Substitutions in an antibody Fv modelled against a Lipomycetaceae protein

The starting design was an antibody Fv of 220 residues, made up of heavy-chain (HC) and light-chain (LC) variable domains, and it had no reliably predicted position on its target. That target was a transcriptional activator of glycolytic enzymes-domain-containing protein from Lipomycetaceae, possibly represented here by a single domain. All structures were computed, and each effect was judged by comparing predicted interfaces, with nothing measured in the laboratory.

Target sequence: MDRATQSVDRFWEEWTVGINGSPSIEALNATFRASWRSEVAERKFYSQRLVLVRTIQYMVRTRHISHQEAVDELEKRRREENISLSRLCRLLKEEETKRTE

Starting design: VH: EVQLQESGPSLVKPSQTLSLTCSVTGDSVTSGDWSWIRKFPGNKLEYMGYITKRGSTYYHPSLKSRISITRDTSKNQHYLQLSSVTTEDTATYYCANYDLEYWGEGTLVTVSA VL: DIVLTQSPATLSVTPGDSVSLSCRASQSIYSYLHWYQQKSHESPRLLIKYATTSESGIPSRFSGSGSGTDFTLSINSVETEDFGMYFCQQSDAPPYTFGGGTKLEIK

Predicted structure:
Amino acid sequence: MDRATQSVDRFWEEWTVGINGSPSIEALNATFRASWRSEVAERKFYSQRLVLVRTIQYMVRTRHISHQEAVDELEKRRREENISLSRLCRLLKEEETKRTE
Amino acid sequence: EVQLQESGPSLVKPSQTLSLTCSVTGDSVTSGDWSWIRKFPGNKLEYMGYITKRGSTYYHPSLKSRISITRDTSKNQHYLQLSSVTTEDTATYYCANYDLEYWGEGTLVTVSA
Amino acid sequence: DIVLTQSPATLSVTPGDSVSLSCRASQSIYSYLHWYQQKSHESPRLLIKYATTSESGIPSRFSGSGSGTDFTLSINSVETEDFGMYFCQQSDAPPYTFGGGTKLEIK
Repeated sequence: MDRATQSVDRFWEEWTVGINGSPSIEALNATFRASWRSEVAERKFYSQRLVLVRTIQYMVRTRHISHQEAVDELEKRRREENISLSRLCRLLKEEETKRTE
Repeated sequence: EVQLQESGPSLVKPSQTLSLTCSVTGDSVTSGDWSWIRKFPGNKLEYMGYITKRGSTYYHPSLKSRISITRDTSKNQHYLQLSSVTTEDTATYYCANYDLEYWGEGTLVTVSA
Repeated sequence: DIVLTQSPATLSVTPGDSVSLSCRASQSIYSYLHWYQQKSHESPRLLIKYATTSESGIPSRFSGSGSGTDFTLSINSVETEDFGMYFCQQSDAPPYTFGGGTKLEIK
């Protein structure tokens, strides 16, 4: 996964389409399952970013919007709060936990 | 294994409310998101709407004034109600999960005087 | 609403032929395209999810490809049990929509 990704929309492109000629993360998961992420650091980074995918899917389902609209809302939040993508992931994880309690 | 089964009347008169029940086995109705789909004569499919595990609902805009999707957690069932039906609502009705991986057997509902 | 256009409307083939079914979306739906088979008097059966991922228990002769707006379901060496209707369905944006279907029939 690309560590230079700093925005929700670039992350979503990597996840669904692929970037720089690489397969999408979805395609890697379908073909190789977990084996394409054998290193500890890659698994940890993947796990951190997975909350974005879950949040986007949750927003689509509960707010009745497209995936692109959910991506745009999260990126708008990130820019308005002036936070990194990693910080956004941590905040979203906390919010997810509170929704399930 | 998740299994779904529709039940309800096969004939409904115009202007009445169509009411269908979906019975869920092999999973809890509160653990999934559940949907209704209908297939018109001529093989046209319509995703009518869904209810989430937290109870929020989405309805197709063309049905929004007439449709209700609800659930009863004690009976492990979810329901479709479609009010003010016309002959154009004649279709085979399916219940399914949100992702359409599991489908009921379908029930033909005819709207006729 | 996202319109899915399936072509051809009907495919007439002999068992053993290989075929490709097309689904085109009116806008990008990324990989949120799913393929279903429906035989007479049966419920739809999910074949391929997310454009390329085979559902568990689906014969390997079925495969999906494409992303964005253009998608293909391929059936290698059609078997007699494969005849019926095939639908694509998008889950990118509500209202979720289906294509008009392709009928696969014996020649």

Residues were numbered sequentially along each chain, without an antibody numbering scheme. Binder residues are marked HC or LC, and CDR denotes a complementarity-determining loop. Each candidate was made from, and compared with, the best design up to that point, called the parent sequence.

1. The first candidate combined HC S56K in CDR-H2 with LC Y30L in CDR-L1 and was expected to be a weaker binder than the starting design. One substitution added a long, positively charged side chain, and the other exchanged an aromatic ring for a branched aliphatic group. Neither design could be placed reliably on the target, so no contact explained the difference. The pair was discarded.

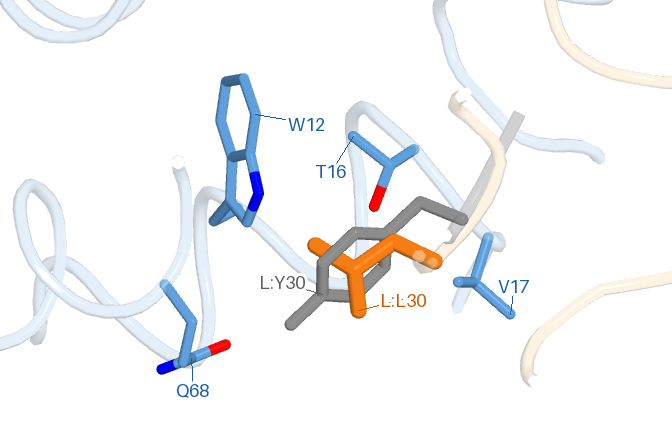
LC Y30L is shown with target Trp12, Thr16, Val17 and Gln68, with the old side chain in gray, the new one in orange and the target's residues in blue. In every panel, a dashed line is a polar contact in that particular model; only those that persist from model to model count as bonds in the text.

2. HC Y98G in CDR-H3, together with LC S91N/P94Q in CDR-L3, also gave a weaker predicted binder. Replacing a tyrosine with glycine and a proline with glutamine could have loosened both loops. The complex remained uncertain, however, and the three effects could not be separated. The parent sequence was retained.

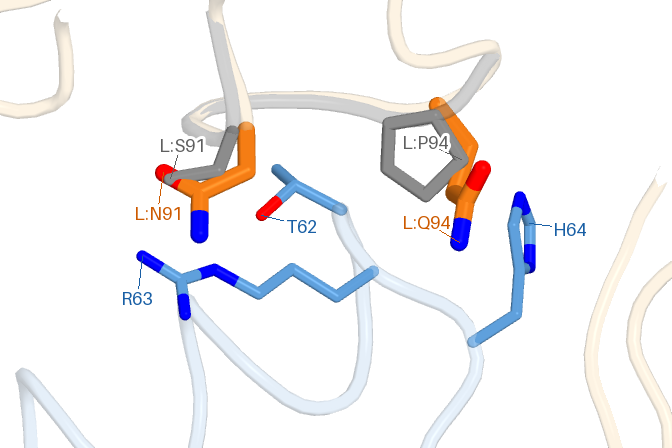
LC S91N/P94Q is shown with target Thr62, Arg63 and His64, with the earlier binder superimposed on the candidate's pose.

3. With HC Y98E alone, the design was expected to bind more weakly and was set aside. The substitution put a negative charge in place of a broad aromatic surface in CDR-H3. Both replacements of HC Tyr98 had now fared poorly, which suggested some value in the ring, although no dependable pose showed what it touched.

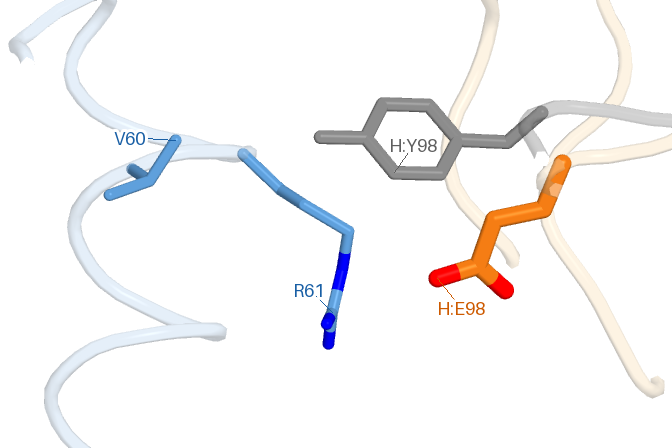
HC Y98E is shown with target Val60 and Arg61.

4. Combining HC D33Y/R54I with LC D92N produced another candidate expected to be a weaker binder. These substitutions each removed a charge, from CDR-H1, CDR-H2 and CDR-L3 respectively. The binding geometry was still unresolved, so the loss could not be traced to any one residue, and none was kept.

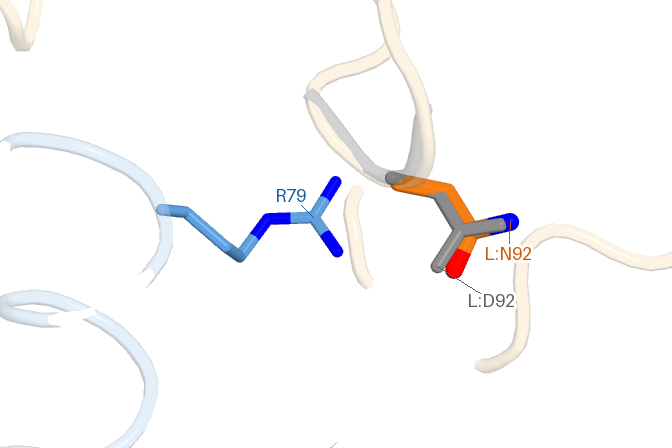
LC D92N is shown with target Arg79, with the earlier binder superimposed on the candidate's pose.

5. The candidate carrying HC Y50A/S56N and LC D92P was predicted to be weaker than the parent sequence. It lost a large ring from CDR-H2 and gained an amide in the same loop, while the proline restricted the CDR-L3 backbone and removed a hydrogen-bond donor. There were no trustworthy contacts against which to weigh these changes, and the candidate was dropped.

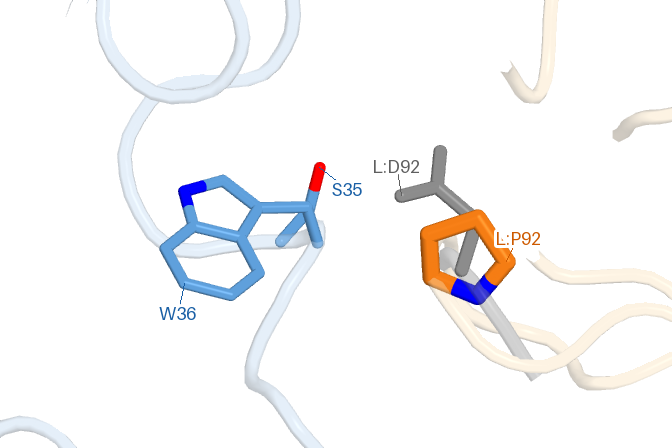
LC D92P is shown with target Ser35 and Trp36, with the earlier binder superimposed on the candidate's pose.

6. HC D33E, in CDR-H1, lowered the expected binding strength and was not adopted. Glutamate preserved the negative charge but held it one methylene group farther from the backbone. Charge alone therefore seemed insufficient at this position, though the model again offered no settled interface to explain why.

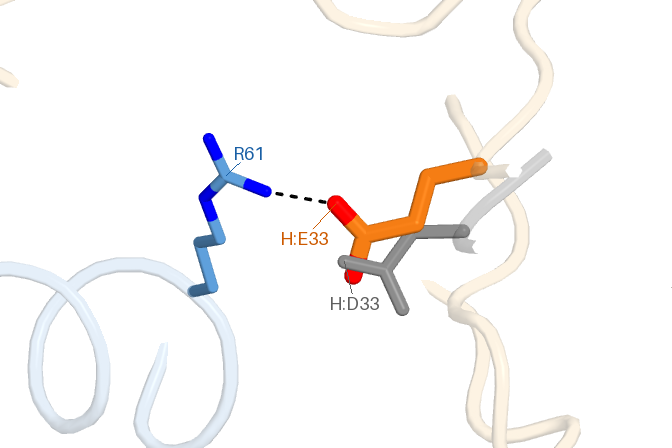
HC D33E is shown with target Arg61.

7. At the same position, HC D33H was likewise expected to make a weaker binder. A largely neutral imidazole ring replaced the carboxylate, and the Fv still lacked a well-defined pose. With tyrosine, glutamate and histidine all appearing in weaker candidates, a preference for a short acidic side chain was a tentative inference. HC Asp33 stayed in place.

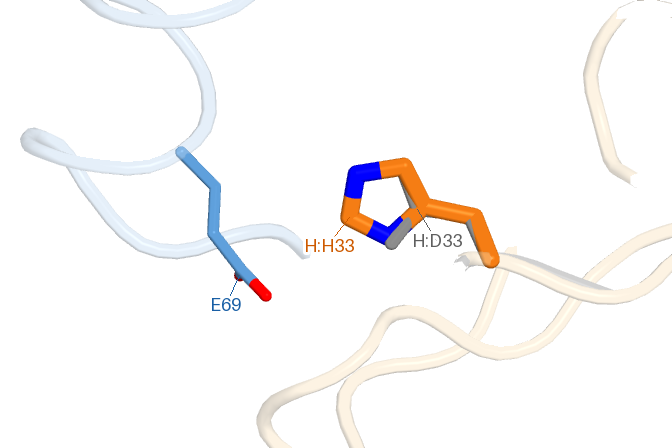
HC D33H is shown with target Glu69, with the earlier binder superimposed on the candidate's pose.

8. LC S31N, in CDR-L1, gave a design expected to be a stronger binder, and it became the parent sequence. For the first time the Fv could be placed on the target with confidence. LC Asn31 lay against target Thr16 and formed a hydrogen bond with target Glu26, both helical residues. An amide reaches farther than a serine hydroxyl and can both donate and accept hydrogen bonds, which plausibly let it link these two points and anchor the light chain.

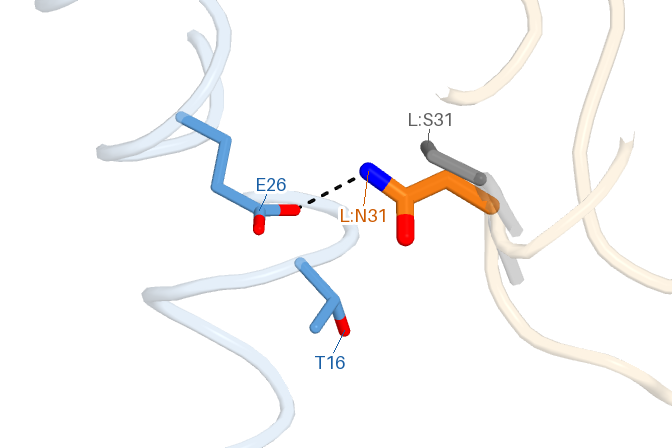
LC S31N is shown with target Thr16 and Glu26.

9. HC D99W with LC P94Y was expected to be a much weaker binder and was rejected. In the parent sequence, HC Asp99 in CDR-H3 grazed target Arg61, and LC Pro94 in CDR-L3 rested against target His64. With two bulky aromatic residues in their place, the model no longer settled on a pose. Crowding, the loss of a negative charge near the arginine and altered loop shape were all possible causes that this pair could not distinguish.

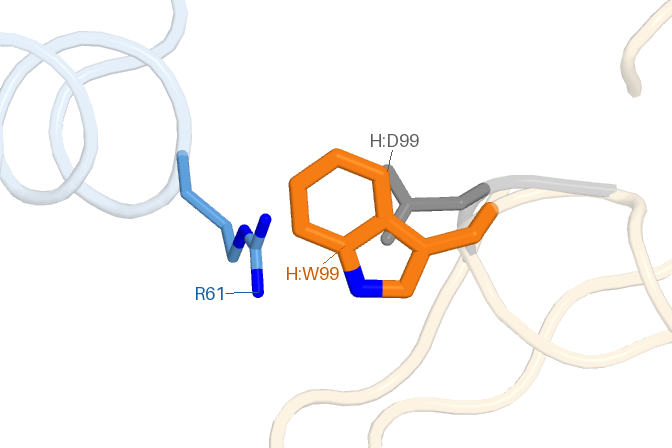
HC D99W is shown with target Arg61, with the candidate superimposed on the parent sequence's pose.

10. Predicted binding fell sharply with HC Y58E, in CDR-H2. HC Tyr58 had packed against His64 in a loop of the target, and its replacement left the whole complex poorly defined. A tyrosine offers a histidine a broad, flat surface, which a flexible carboxylate side chain probably could not supply. The tyrosine was kept.

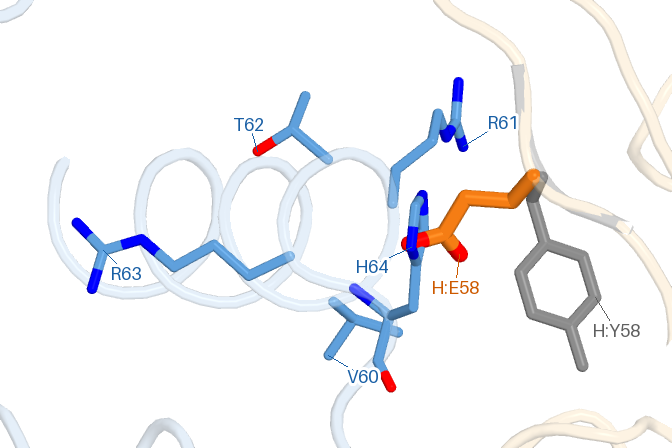
HC Y58E is shown with target Val60 through His64, with the candidate superimposed on the parent sequence's pose.

11. LC P94L on its own was also expected to yield a far weaker binder, leaving the parent sequence unchanged. The proline had contacted target His64, whereas the leucine candidate had no reliable pose. Because leucine is also nonpolar, hydrophobicity alone appeared insufficient. The compact ring of proline, or its restraint on CDR-L3, probably mattered, a reading consistent with the earlier candidates containing glutamine or tyrosine here.

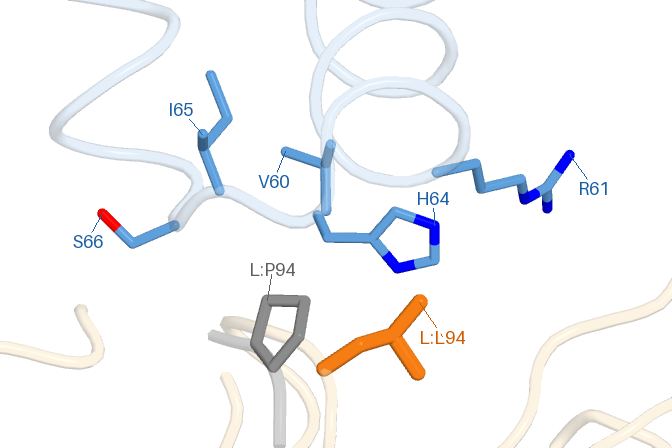
LC P94L is shown with target Val60, Arg61, His64, Ile65 and Ser66.

12. The candidate with LC Y30W/Y50H/T53I was expected to be a stronger binder, and all three substitutions were carried forward. In CDR-L1, LC Tyr30 had packed against target Trp12, His67 and Gln68 and hydrogen-bonded to Gln68. The tryptophan lost that bond and the His67 contact, but kept the other packing and reached target Glu13. In CDR-L2, LC His50 brushed target Glu26, where the tyrosine had made no persistent contact. LC Ile53 preserved the threonine's contact with target Ala30 and extended it to Glu26. Broader packing along the helices may have outweighed the lost hydrogen bond, but no single substitution could be credited.

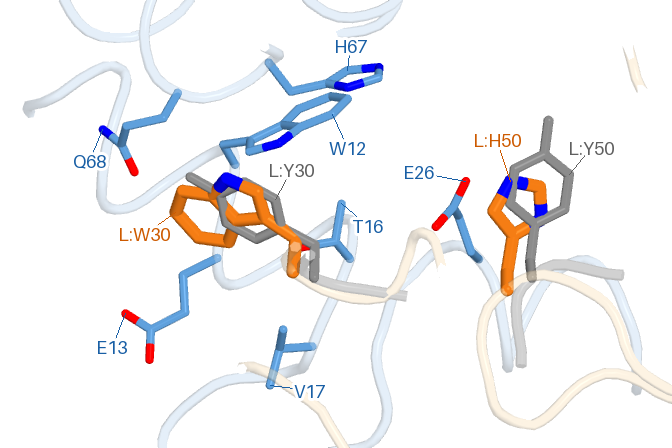
LC Y30W/Y50H is shown with target Trp12, Glu13, Thr16, Val17, Glu26, His67 and Gln68.

13. HC T52I with LC W30I raised the expected binding strength and gave a new parent sequence. In CDR-H2, HC Thr52 had made only glancing contact with target Arg61, and the isoleucine made similarly light contact with both Arg61 and Thr62. LC Ile30 gave up the tryptophan's packing on target Trp12, Glu13 and Gln68 for faint contacts with Trp12, Thr16, Val17, His67 and Gln68. These contacts did not readily explain the gain, and the two effects were not separated. A large ring at LC position 30 nevertheless appeared unnecessary.

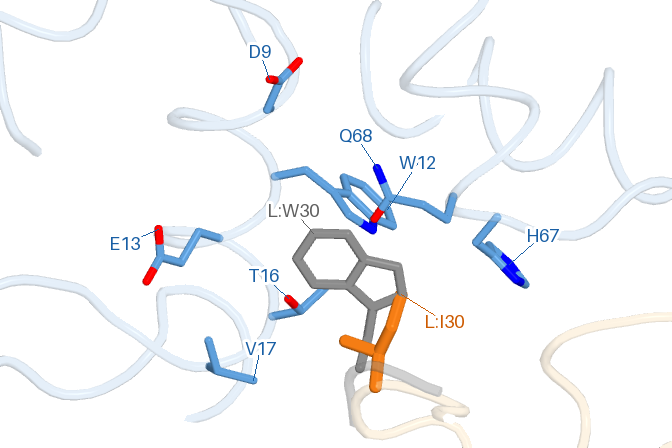
LC W30I is shown with target Asp9, Trp12, Glu13, Thr16, Val17, His67 and Gln68.

14. LC Y32S, in CDR-L1, was expected to bind about as strongly as the parent sequence and was not taken forward. LC Tyr32 had packed against target Trp12 and His67, while the much smaller serine only skimmed His67. Elsewhere, HC Arg54 gained a contact with target Tyr58. Either this offset the loss or the ring had contributed less than its contacts implied.

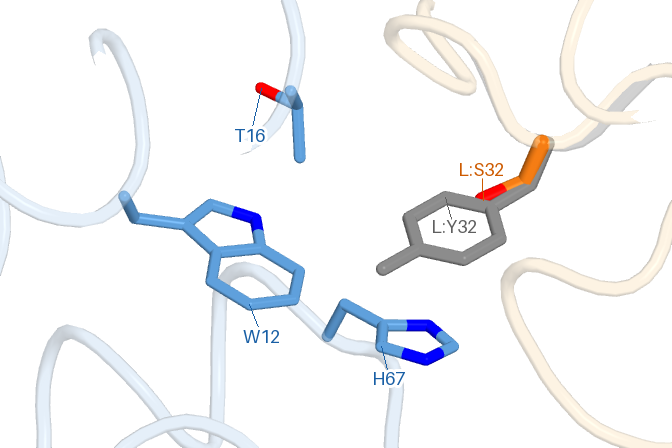
LC Y32S is shown with target Trp12, Thr16 and His67.

15. With LC D92E, in CDR-L3, the candidate was expected to be a stronger binder and became the parent sequence. LC Asp92 had already used its backbone and side chain to hydrogen-bond with both the backbone and side chain of target His67. Glutamate preserved this network, added packing against His67 and reached the backbone of target Gln68. Its extra length probably suited the start of this helix, where exposed backbone amides favor a carboxylate. The surrounding fit also appeared to tighten: the backbones of HC Thr57 and LC Ser91 gained hydrogen bonds to target His64 and His67 respectively, and LC Pro94 gained contact with target Ile65.

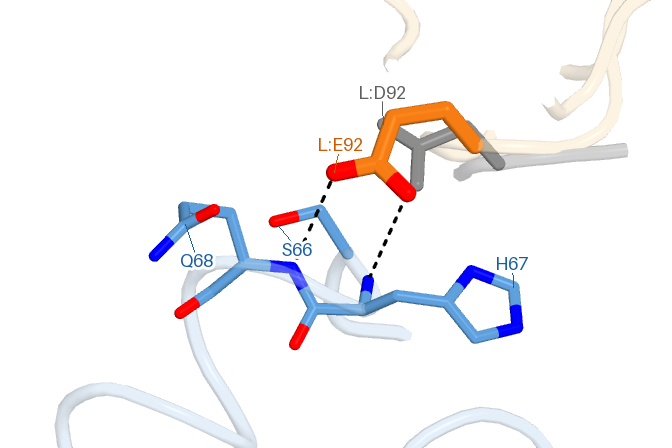
LC D92E is shown with target Ser66, His67 and Gln68.

The best design overall carried HC T52I and LC Y30I/S31N/Y50H/T53I/D92E relative to the start. It was expected to be a far stronger binder than the starting design, and its interface was predicted with confidence.

Final design: VH: EVQLQESGPSLVKPSQTLSLTCSVTGDSVTSGDWSWIRKFPGNKLEYMGYIIKRGSTYYHPSLKSRISITRDTSKNQHYLQLSSVTTEDTATYYCANYDLEYWGEGTLVTVSA VL: DIVLTQSPATLSVTPGDSVSLSCRASQSIINYLHWYQQKSHESPRLLIKHATISESGIPSRFSGSGSGTDFTLSINSVETEDFGMYFCQQSEAPPYTFGGGTKLEIK

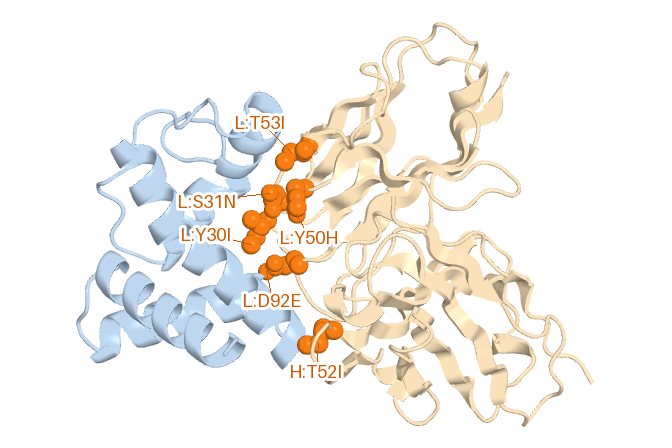
The whole final complex is shown with the target in pale blue, the binder in pale orange and the side chains that differ from the start as orange spheres.

Taken together, the predictions favored a binder that gripped the target from Arg61 to Gln68 while also covering the helical surface bearing Trp12, Thr16, Glu26 and Ala30. Target Arg61 was best met by acidic and aromatic partners. In the final model it formed salt bridges with HC Asp33 and Asp99 and packed against HC Tyr50 and Tyr98, with HC Tyr50 also hydrogen-bonding to its backbone. Beside it, HC Ile52 covered target Thr62. The target loop of His64, Ile65 and Ser66 favored close packing by an aromatic ring at HC position 58 and compact residues at LC Pro94 and Ala93. Target His67 and Gln68 favored a long acidic side chain at LC position 92, supported by backbone hydrogen bonds from CDR-L3.

On the helical surface, the predictions favored an amide at LC position 31, which in the final model hydrogen-bonded to both target Glu26 and the backbone of Thr16. Branched nonpolar residues suited LC position 30, against target Thr16, and LC position 53, against Glu26 and Ala30, although each was adopted alongside other substitutions. The ring of LC Tyr32 appeared dispensable. The predictions argued most strongly against a glutamate in place of HC Tyr58 and against larger residues in place of LC Pro94. Less certainly, since the evidence came from unresolved poses or combined substitutions, they also disfavored replacing the short acids and aromatic rings around target Arg61.